Engineer: A methionine sits on a helix among charged side chains in our target, an Lrp/AsnC family transcriptional regulator from a Candidatus Bathyarchaeota archaeon. The binder is a nanobody, numbered sequentially like the target.

The target sequence, possibly a single domain, is: MPILDEVDAKIINILKKDSRTPFTEIASTLGVSDSTIHVRLKKLKDDGILRGYTLDINEELMGKKIHGLAMINVNLGHLDEVVSALMRKESVIRIYETHGANDLIALINARDLDELREVLIEIRKTENIASTALTTILKIWK

The starting nanobody is: QVQLVESGGGLVQVGGSLRLSCVVSGSVSDIKLAGWYRQAPGKRREMVADIFSSGKTNYAGSVKGRFTISRDNAKKTSYLQMNNVKPEDTGVYYCRLISYYGYWGQGTQVTVSS

Predicted complex (target, then binder):
Amino acid sequence: MPILDEVDAKIINILKKDSRTPFTEIASTLGVSDSTIHVRLKKLKDDGILRGYTLDINEELMGKKIHGLAMINVNLGHLDEVVSALMRKESVIRIYETHGANDLIALINARDLDELREVLIEIRKTENIASTALTTILKIWK
Amino acid sequence: QVQLVESGGGLVQVGGSLRLSCVVSGSVSDIKLAGWYRQAPGKRREMVADIFSSGKTNYAGSVKGRFTISRDNAKKTSYLQMNNVKPEDTGVYYCRLISYYGYWGQGTQVTVSS
């Protein structure tokens, strides 16, 4: 398992607040060299702690206004096949393997209810899905 | 930055063989699924084969028994061995990689000639 020290944690904390913080500013704040920041960020990426940088986009303003959770149960012994099929669907943005009442939970983004319905129909057509239930997300508070 | 680089494409005779490679450049961890897609002229992109980190594989019906996907986790490389190729296998072959994010390669042309 990767080990974080205090410098690593402080770098992460600064970048969580503003990932565009210049390395010179991070280095000055922490009392270390710019090259130390570079080395530590590469370590964090290589260890898989820092997965990358991306944009936090308001999907509603971009036209993806509908979010859903599909609770999915799969036929015994067929989890990998179903996961593979779901991973291919662009409207499925996250897939969670869960313990409990469901085998999988899929997060779906769609432009409207018609698209959400189409995605759900495609999921239901996937071979070896035993059951699905859809919960529409009404509002994302945080 | 993560880039997927395909190689091994080109011209191949009907019934022949070709091996495609996909190498990841940049820092990527926890590759859950590696796969190959293809797109023929005027057609939609379709899945050809994929392989989970566990080694389990899936194939499109049209290539099952002829194509073999494999991966080398140490080299962060996936391979598509194409045997007994047919004219309908002609197209641009794209590497796909899914970790926390999904990535596509630029594509490599495969042309099957009689």
């Amino acid at each position: 398992m990767p080990i974080l020290d205090e410098v690593d944690a402080k770098i992460i904390n600064i970048l969580k607040k503003d990932s565009r913080t210049p390395f010179t500013e991070i280095a000055s704040t922490l009392g270390v060299s710019d090259s130390t920041i570079h080395v530590r960020l590469k370590k964090l990426k290589d260890d898989g702690i820092l997965r990358g940088y991306t944009l936090d986009i308001n999907e509603e303003l971009m036209g993806k206004k509908i979010h859903g959770l599909a609770m999915i149960n799969v036929n015994l012994g067929h989890l990998d096949e179903v996961v593979s099929a779901l991973m291919r669907k662009e409207s499925v943005i996250r897939i969670y393997e869960t313990h409990g009442a469901n085998d999988l939970i899929a997060l779906i983004n769609a432009r409207d209810l018609d698209e959400l319905r189409e995605v759900l129909i495609e999921i239901r057509k996937t071979e070896n899905i035993a059951s699905t239930a859809l919960t529409t997300i009404l509002k994302i508070w945080k | 930055q993560v880039q997927l680089v395909e190689s091994g494409g080109g011209l191949v005779q009907v019934g022949g063989s070709l091996r495609l490679s996909c190498v990841v450049s940049g820092s990527v961890s926890d590759i859950k699924l590696a796969g190959w897609y293809r797109q023929a002229p005027g057609k939609r992109r379709e899945m050809v084969a994929d392989i989970f980190s566990s080694g389990k594989t899936n194939y499109a019906g049209s290539v099952k028994g002829r194509f073999t996907i494999s991966r080398d986790n140490a080299k962060k490389t996936s391979y598509l061995q194409m045997n007994n190729v047919k004219p309908e296998d002609t197209g641009v072959y794209y590497c796909r990689l899914i970790s926390y994010y999904g990535y596509w390669g630029q594509g490599t042309q495969v042309t099957v000639s009689s």

Analyst: Every structure and binding effect here is inferred by computation, and none is measured.

Engineer: The first trial changes L to F at position 33, S to N at position 54 and Y to F at position 100. Is that bad news for binding?

Analyst: Yes, it is predicted to be. Neither this variant nor the start has a reliable placement on the target, so contacts cannot explain why. The start remains the working design.

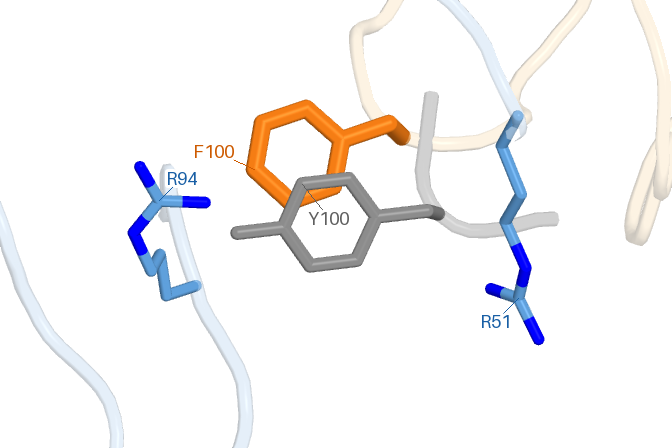
Y to F at position 100, with the old side chain gray, the new one orange, and target R51 and R94 blue. Throughout, dashed lines are the polar contacts of just the one model drawn; the text counts only contacts that most of the models share.

Engineer: Can S to R at position 54 out-bind the working design?

Analyst: Yes, in the predictions it can. The nanobody now settles into a defined position, with R54 in CDR2 forming salt bridges to target D80 and E97. Long, positive arginine probably reaches acidic groups that serine cannot. The substitution is kept.

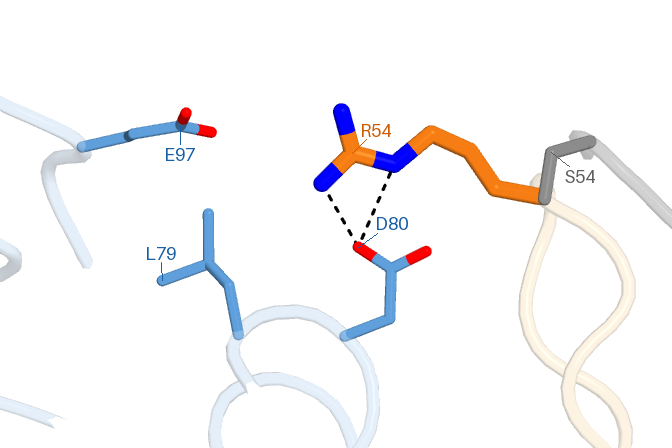
S to R at position 54, with target L79, D80 and E97.

Engineer: Do K to F at position 32 and Y to Q at position 100 weaken or strengthen the grip?

Analyst: They greatly weaken the predicted grip. Binder K32 lies against target M87, while Y100 rests on target R51 and R94 and hydrogen bonds to the latter. With both replaced, no dependable placement remains, and either could be responsible.

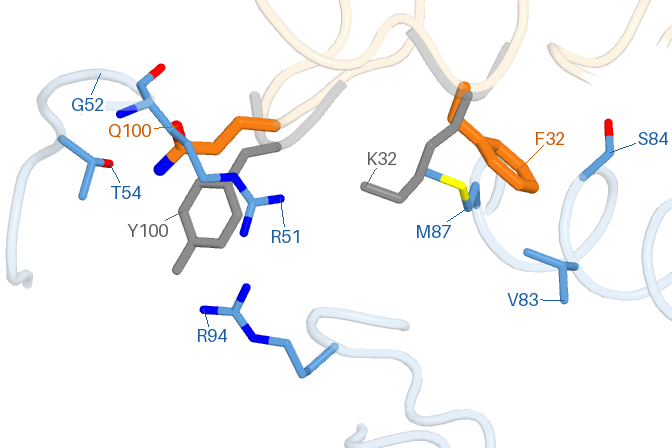
K to F at position 32 and Y to Q at position 100, with target R51, M87 and R94.

Engineer: What is the expected affinity change for Y to N at position 100 with Y to Q at position 101?

Analyst: A large predicted decrease. Both CDR3 tyrosines lie against target R51, and the variant's position is uncertain. Amides can hydrogen bond, but probably cannot replace the broad surface these rings offer an arginine.

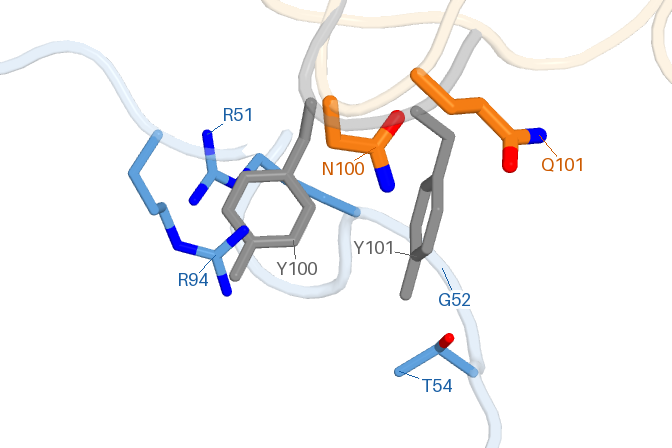
Y to N at position 100 and Y to Q at position 101, with target R51 and R94.

Engineer: What would you expect from S to F at position 29 and R to S at position 54?

Analyst: Much weaker predicted binding, with no clear placement. Losing the salt bridges from binder R54 is a plausible cause, although phenylalanine may also fit poorly where S29 just brushes target G48.

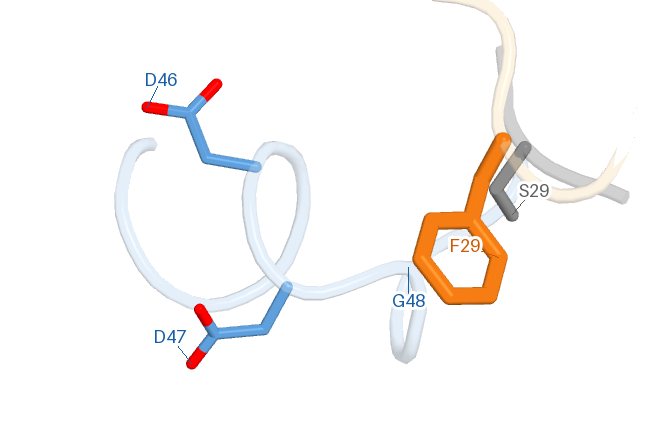
S to F at position 29, with target D46, D47 and G48.

Engineer: Is F to P at position 52 with N to F at position 58 a gain or a loss?

Analyst: A predicted gain, and both carry forward. Binder F58 lies against target R88, which asparagine only grazes. Proline keeps phenylalanine's contact with target S84 but gives up D80, V83 and M87. Elsewhere, binder Y100 gains a backbone hydrogen bond to target R94, and binder K56 leaves target E81. The new ring may outweigh those losses, but neither substitution is tested alone.

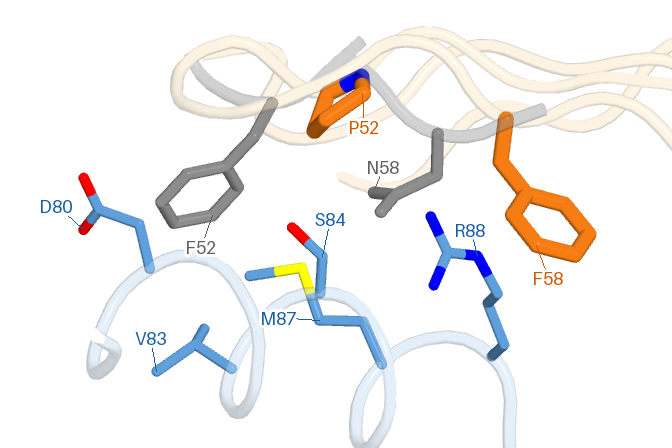
F to P at position 52 and N to F at position 58, with target S84, M87 and R88.

Engineer: Are L to A at position 33 and P to L at position 52 bad news?

Analyst: Yes, very bad news for modelled binding, and the placement becomes unreliable. Alanine probably leaves a gap where binder L33 meets target M87. Replacing proline beside target S84 could also alter the shape of CDR2.

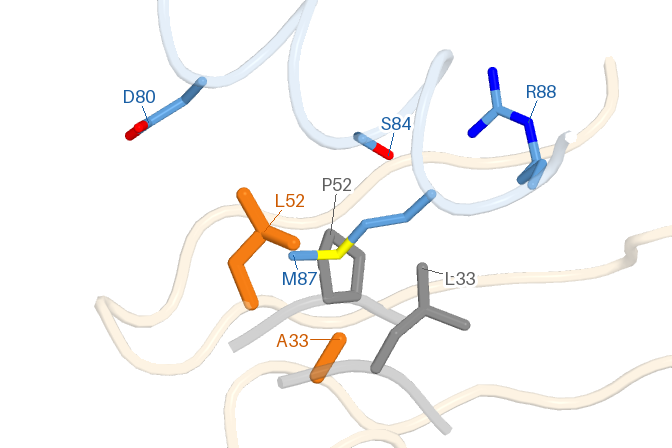
L to A at position 33 and P to L at position 52, with target S84 and M87.

Engineer: Can a variant with K to R at position 32, D to T at position 50 and I to V at position 98 out-bind the working design?

Analyst: It is predicted to, so it becomes the working design. R32 and V98 preserve contact with target M87, and T50 stays against target R88 without aspartate's salt bridge. In the binder's framework, Y37 gains a hydrogen bond to the target R88 backbone, and R44 gains a salt bridge with target E118 while nearing the like-charged R111. Binder S27, P52 and Y101 lose packing against target K45, S84 and T54, respectively. This suggests a shift in seating that no single substitution can claim.

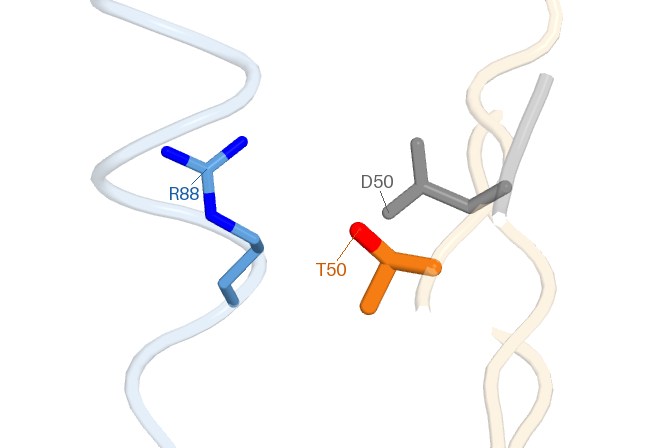
D to T at position 50, with target R88.

Engineer: Do S to W at position 27 and T to E at position 50 tighten or loosen the hold?

Analyst: They loosen the computed hold sharply, leaving no settled placement. Tryptophan removes the small hydroxyl side chain where S27 hydrogen bonds to target D46. Glutamate could in principle pair with target R88, but either larger residue may crowd the interface.

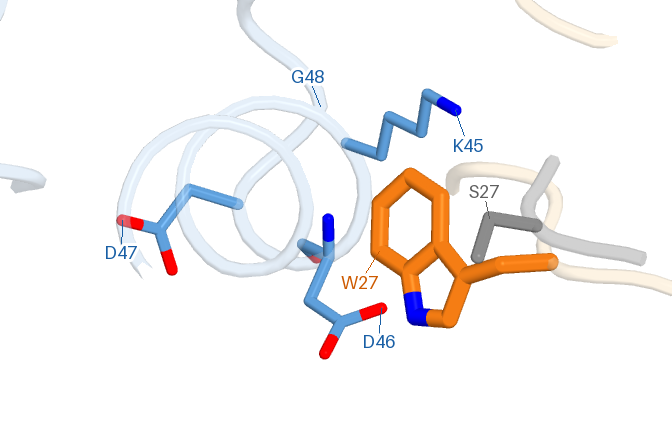
S to W at position 27, overlaid on the working design's pose, with target K45, D46 and G48.

Engineer: How should affinity change with S to A at position 29, R to A at position 32 and P to T at position 52?

Analyst: A large decrease is predicted, which the contacts hardly explain. Position 29 loses only a glancing touch on target G48, A32 still meets target M87, and T52 grazes target S84 as proline does.

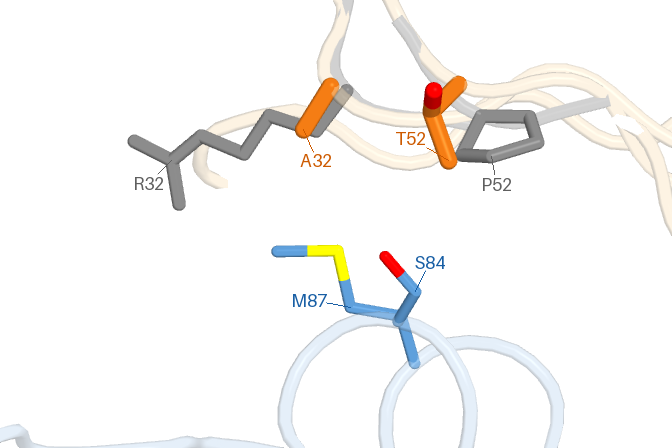
R to A at position 32 and P to T at position 52, with target S84 and M87.

Engineer: What might F to L at position 58 and Y to D at position 100 do to binding?

Analyst: They are expected to weaken it greatly, and the variant cannot be placed with confidence. It loses the rings facing target R88, R51 and R94. A negative charge near those arginines seemingly does not compensate.

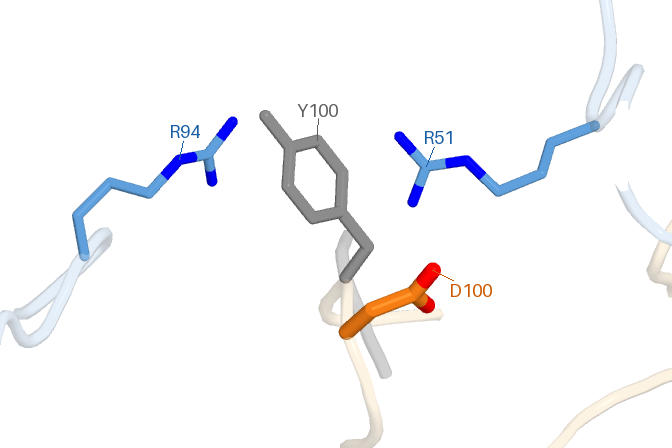
Y to D at position 100, with target R51 and R94.

Engineer: Is the trial of Y to N at position 101 and G to S at position 102 a gain or a loss?

Analyst: A computed gain, and both join the working design. Position 101 trades packing against target R51 for a hydrogen bond to target R94, which may suit it better. Neither residue at position 102 touches the target steadily, but serine could influence the loop's shape.

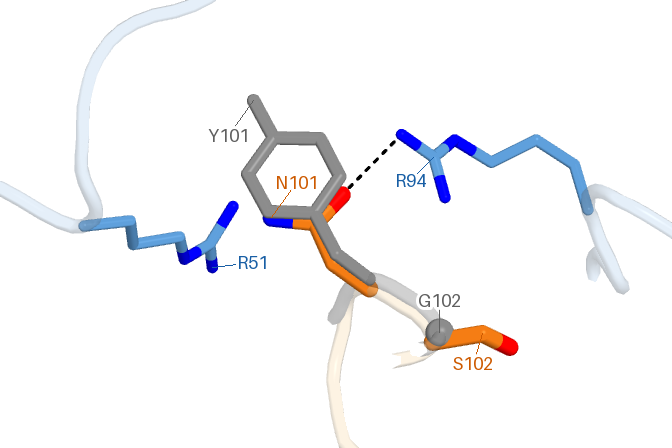
Y to N at position 101 and G to S at position 102, with target R51 and R94.

Engineer: Is R to F at position 32 bad news?

Analyst: Yes, predicted binding falls. Both residues contact target M87, so the contacts leave the cause open. A flexible, positively charged chain may fit here better than a rigid ring, even beside a hydrophobic methionine.

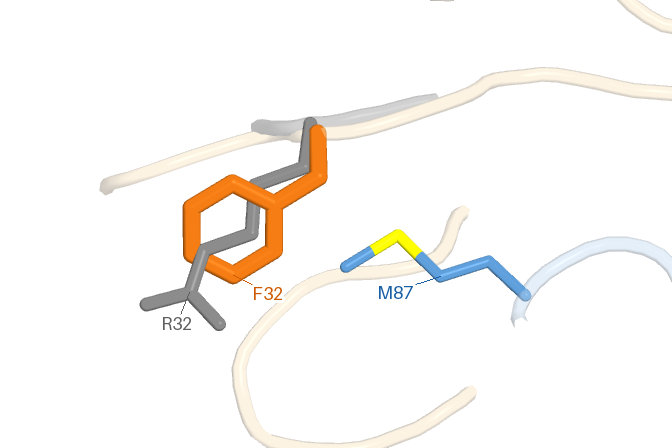
R to F at position 32, with target M87.

Engineer: Can L to I at position 33, R to K at position 96 and Y to M at position 103 beat the working design?

Analyst: No, the variant falls far short in the predictions and lacks a trustworthy placement. Isoleucine branches differently from the leucine against target M87, and lysine may miss the hydrogen bond from R96 to that methionine's backbone. Binder Y103 only skims target R51, though its replacement could matter too.

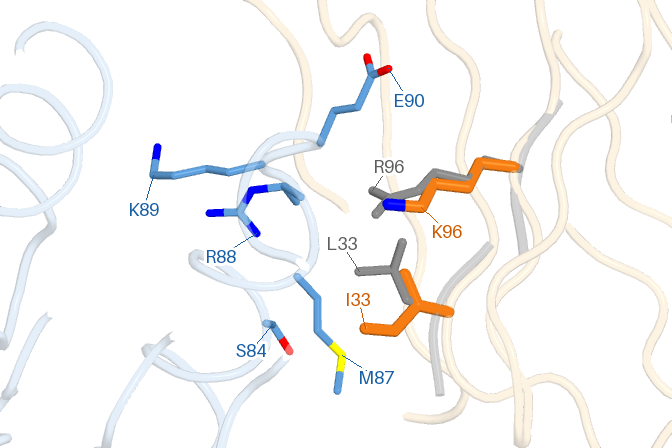
L to I at position 33 and R to K at position 96, overlaid on the working design's pose, with target M87, R88 and E90.

Engineer: Does F to Y at position 58 weaken or strengthen the grip?

Analyst: Neither, the modelled grip is essentially unchanged. Both rings lie against target R88, and the hydroxyl appears to add little. F58 stays.

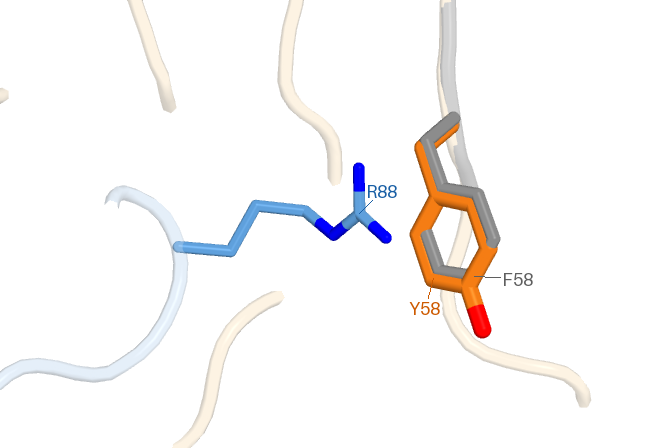
F to Y at position 58, with target R88.

Engineer: What affinity change is expected for F to L at position 58 with N to Y at position 101?

Analyst: A predicted decrease. L58 still meets target R88, while Y101 returns to target R51 and gives up the hydrogen bond to R94. Binder T50 gains a hydrogen bond to target R88, and binder P52 and R54 settle against target S84 and D80. These additions apparently fail to offset losing the ring at 58, the bond at 101, or both.

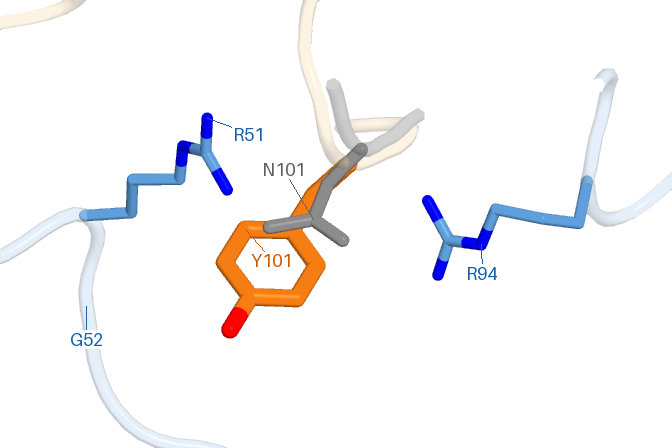
N to Y at position 101, with target R51, G52 and R94.

Engineer: What would you expect of S to H at position 27 and Y to M at position 100?

Analyst: Weaker computed binding. H27 loses the hydrogen bond to target D46, and M100 keeps target R51 but lets go of R94. Either loss could account for it.

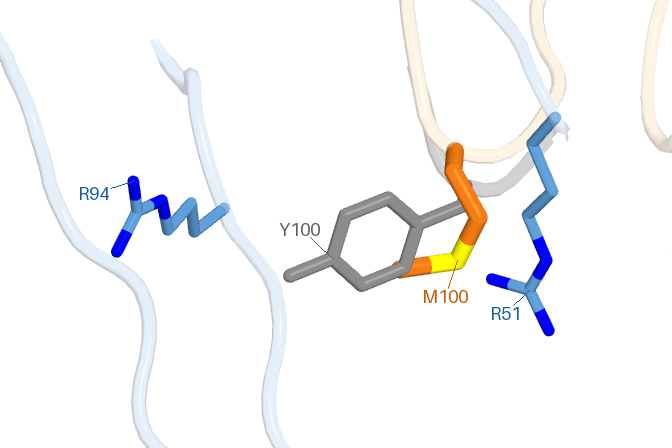
Y to M at position 100, with target R51 and R94.

Engineer: Is S to Y at position 27 with Y to Q at position 100 a gain or a loss?

Analyst: A predicted loss. Y27 rests against target G48 and Q100 hydrogen bonds to target R51, seemingly poor exchanges for the old contacts with target D46 and R94.

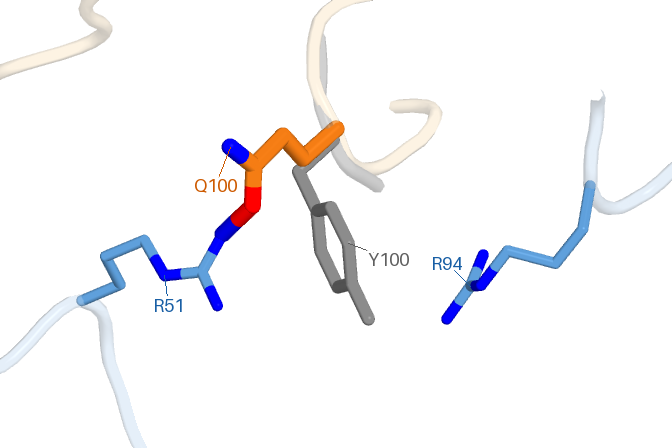
Y to Q at position 100, with target R51 and R94.

Engineer: Which design is best overall?

Analyst: The working design carrying R32, T50, P52, R54, F58, V98, N101 and S102. It is predicted to bind far better than the start, with a confidently modelled interface.

Its sequence is: QVQLVESGGGLVQVGGSLRLSCVVSGSVSDIRLAGWYRQAPGKRREMVATIPSRGKTFYAGSVKGRFTISRDNAKKTSYLQMNNVKPEDTGVYYCRLVSYNSYWGQGTQVTVSS

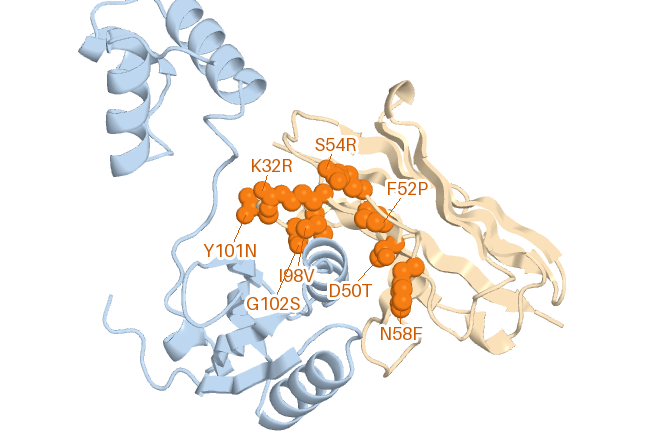
The final complex, with the target pale blue, the binder pale orange and side chains that differ from the start as orange spheres.

Engineer: What does this target want from a binder?

Analyst: The predictions favor surrounding target M87 with aliphatic surface from binder L33, V98 and R32, while R96 hydrogen bonds to its backbone. They favor rings against the target's arginines: F or Y at position 58 for R88, and tyrosine at position 100 for R51 and R94. Small polar residues at positions 27 and 101 supply hydrogen bonds to target D46 and R94.

The binder's T50 and Y37 also meet target R88, its R45 and W104 engage target E90, and its R44 pairs with target E118. Arginine at position 54 helps on its own early on, although its salt bridges are not among the final contacts.

The predictions disfavor phenylalanine at position 32. They also argue against bulk at position 27 and against replacing binder L33, R96 or Y100, though those warnings rest on combined substitutions.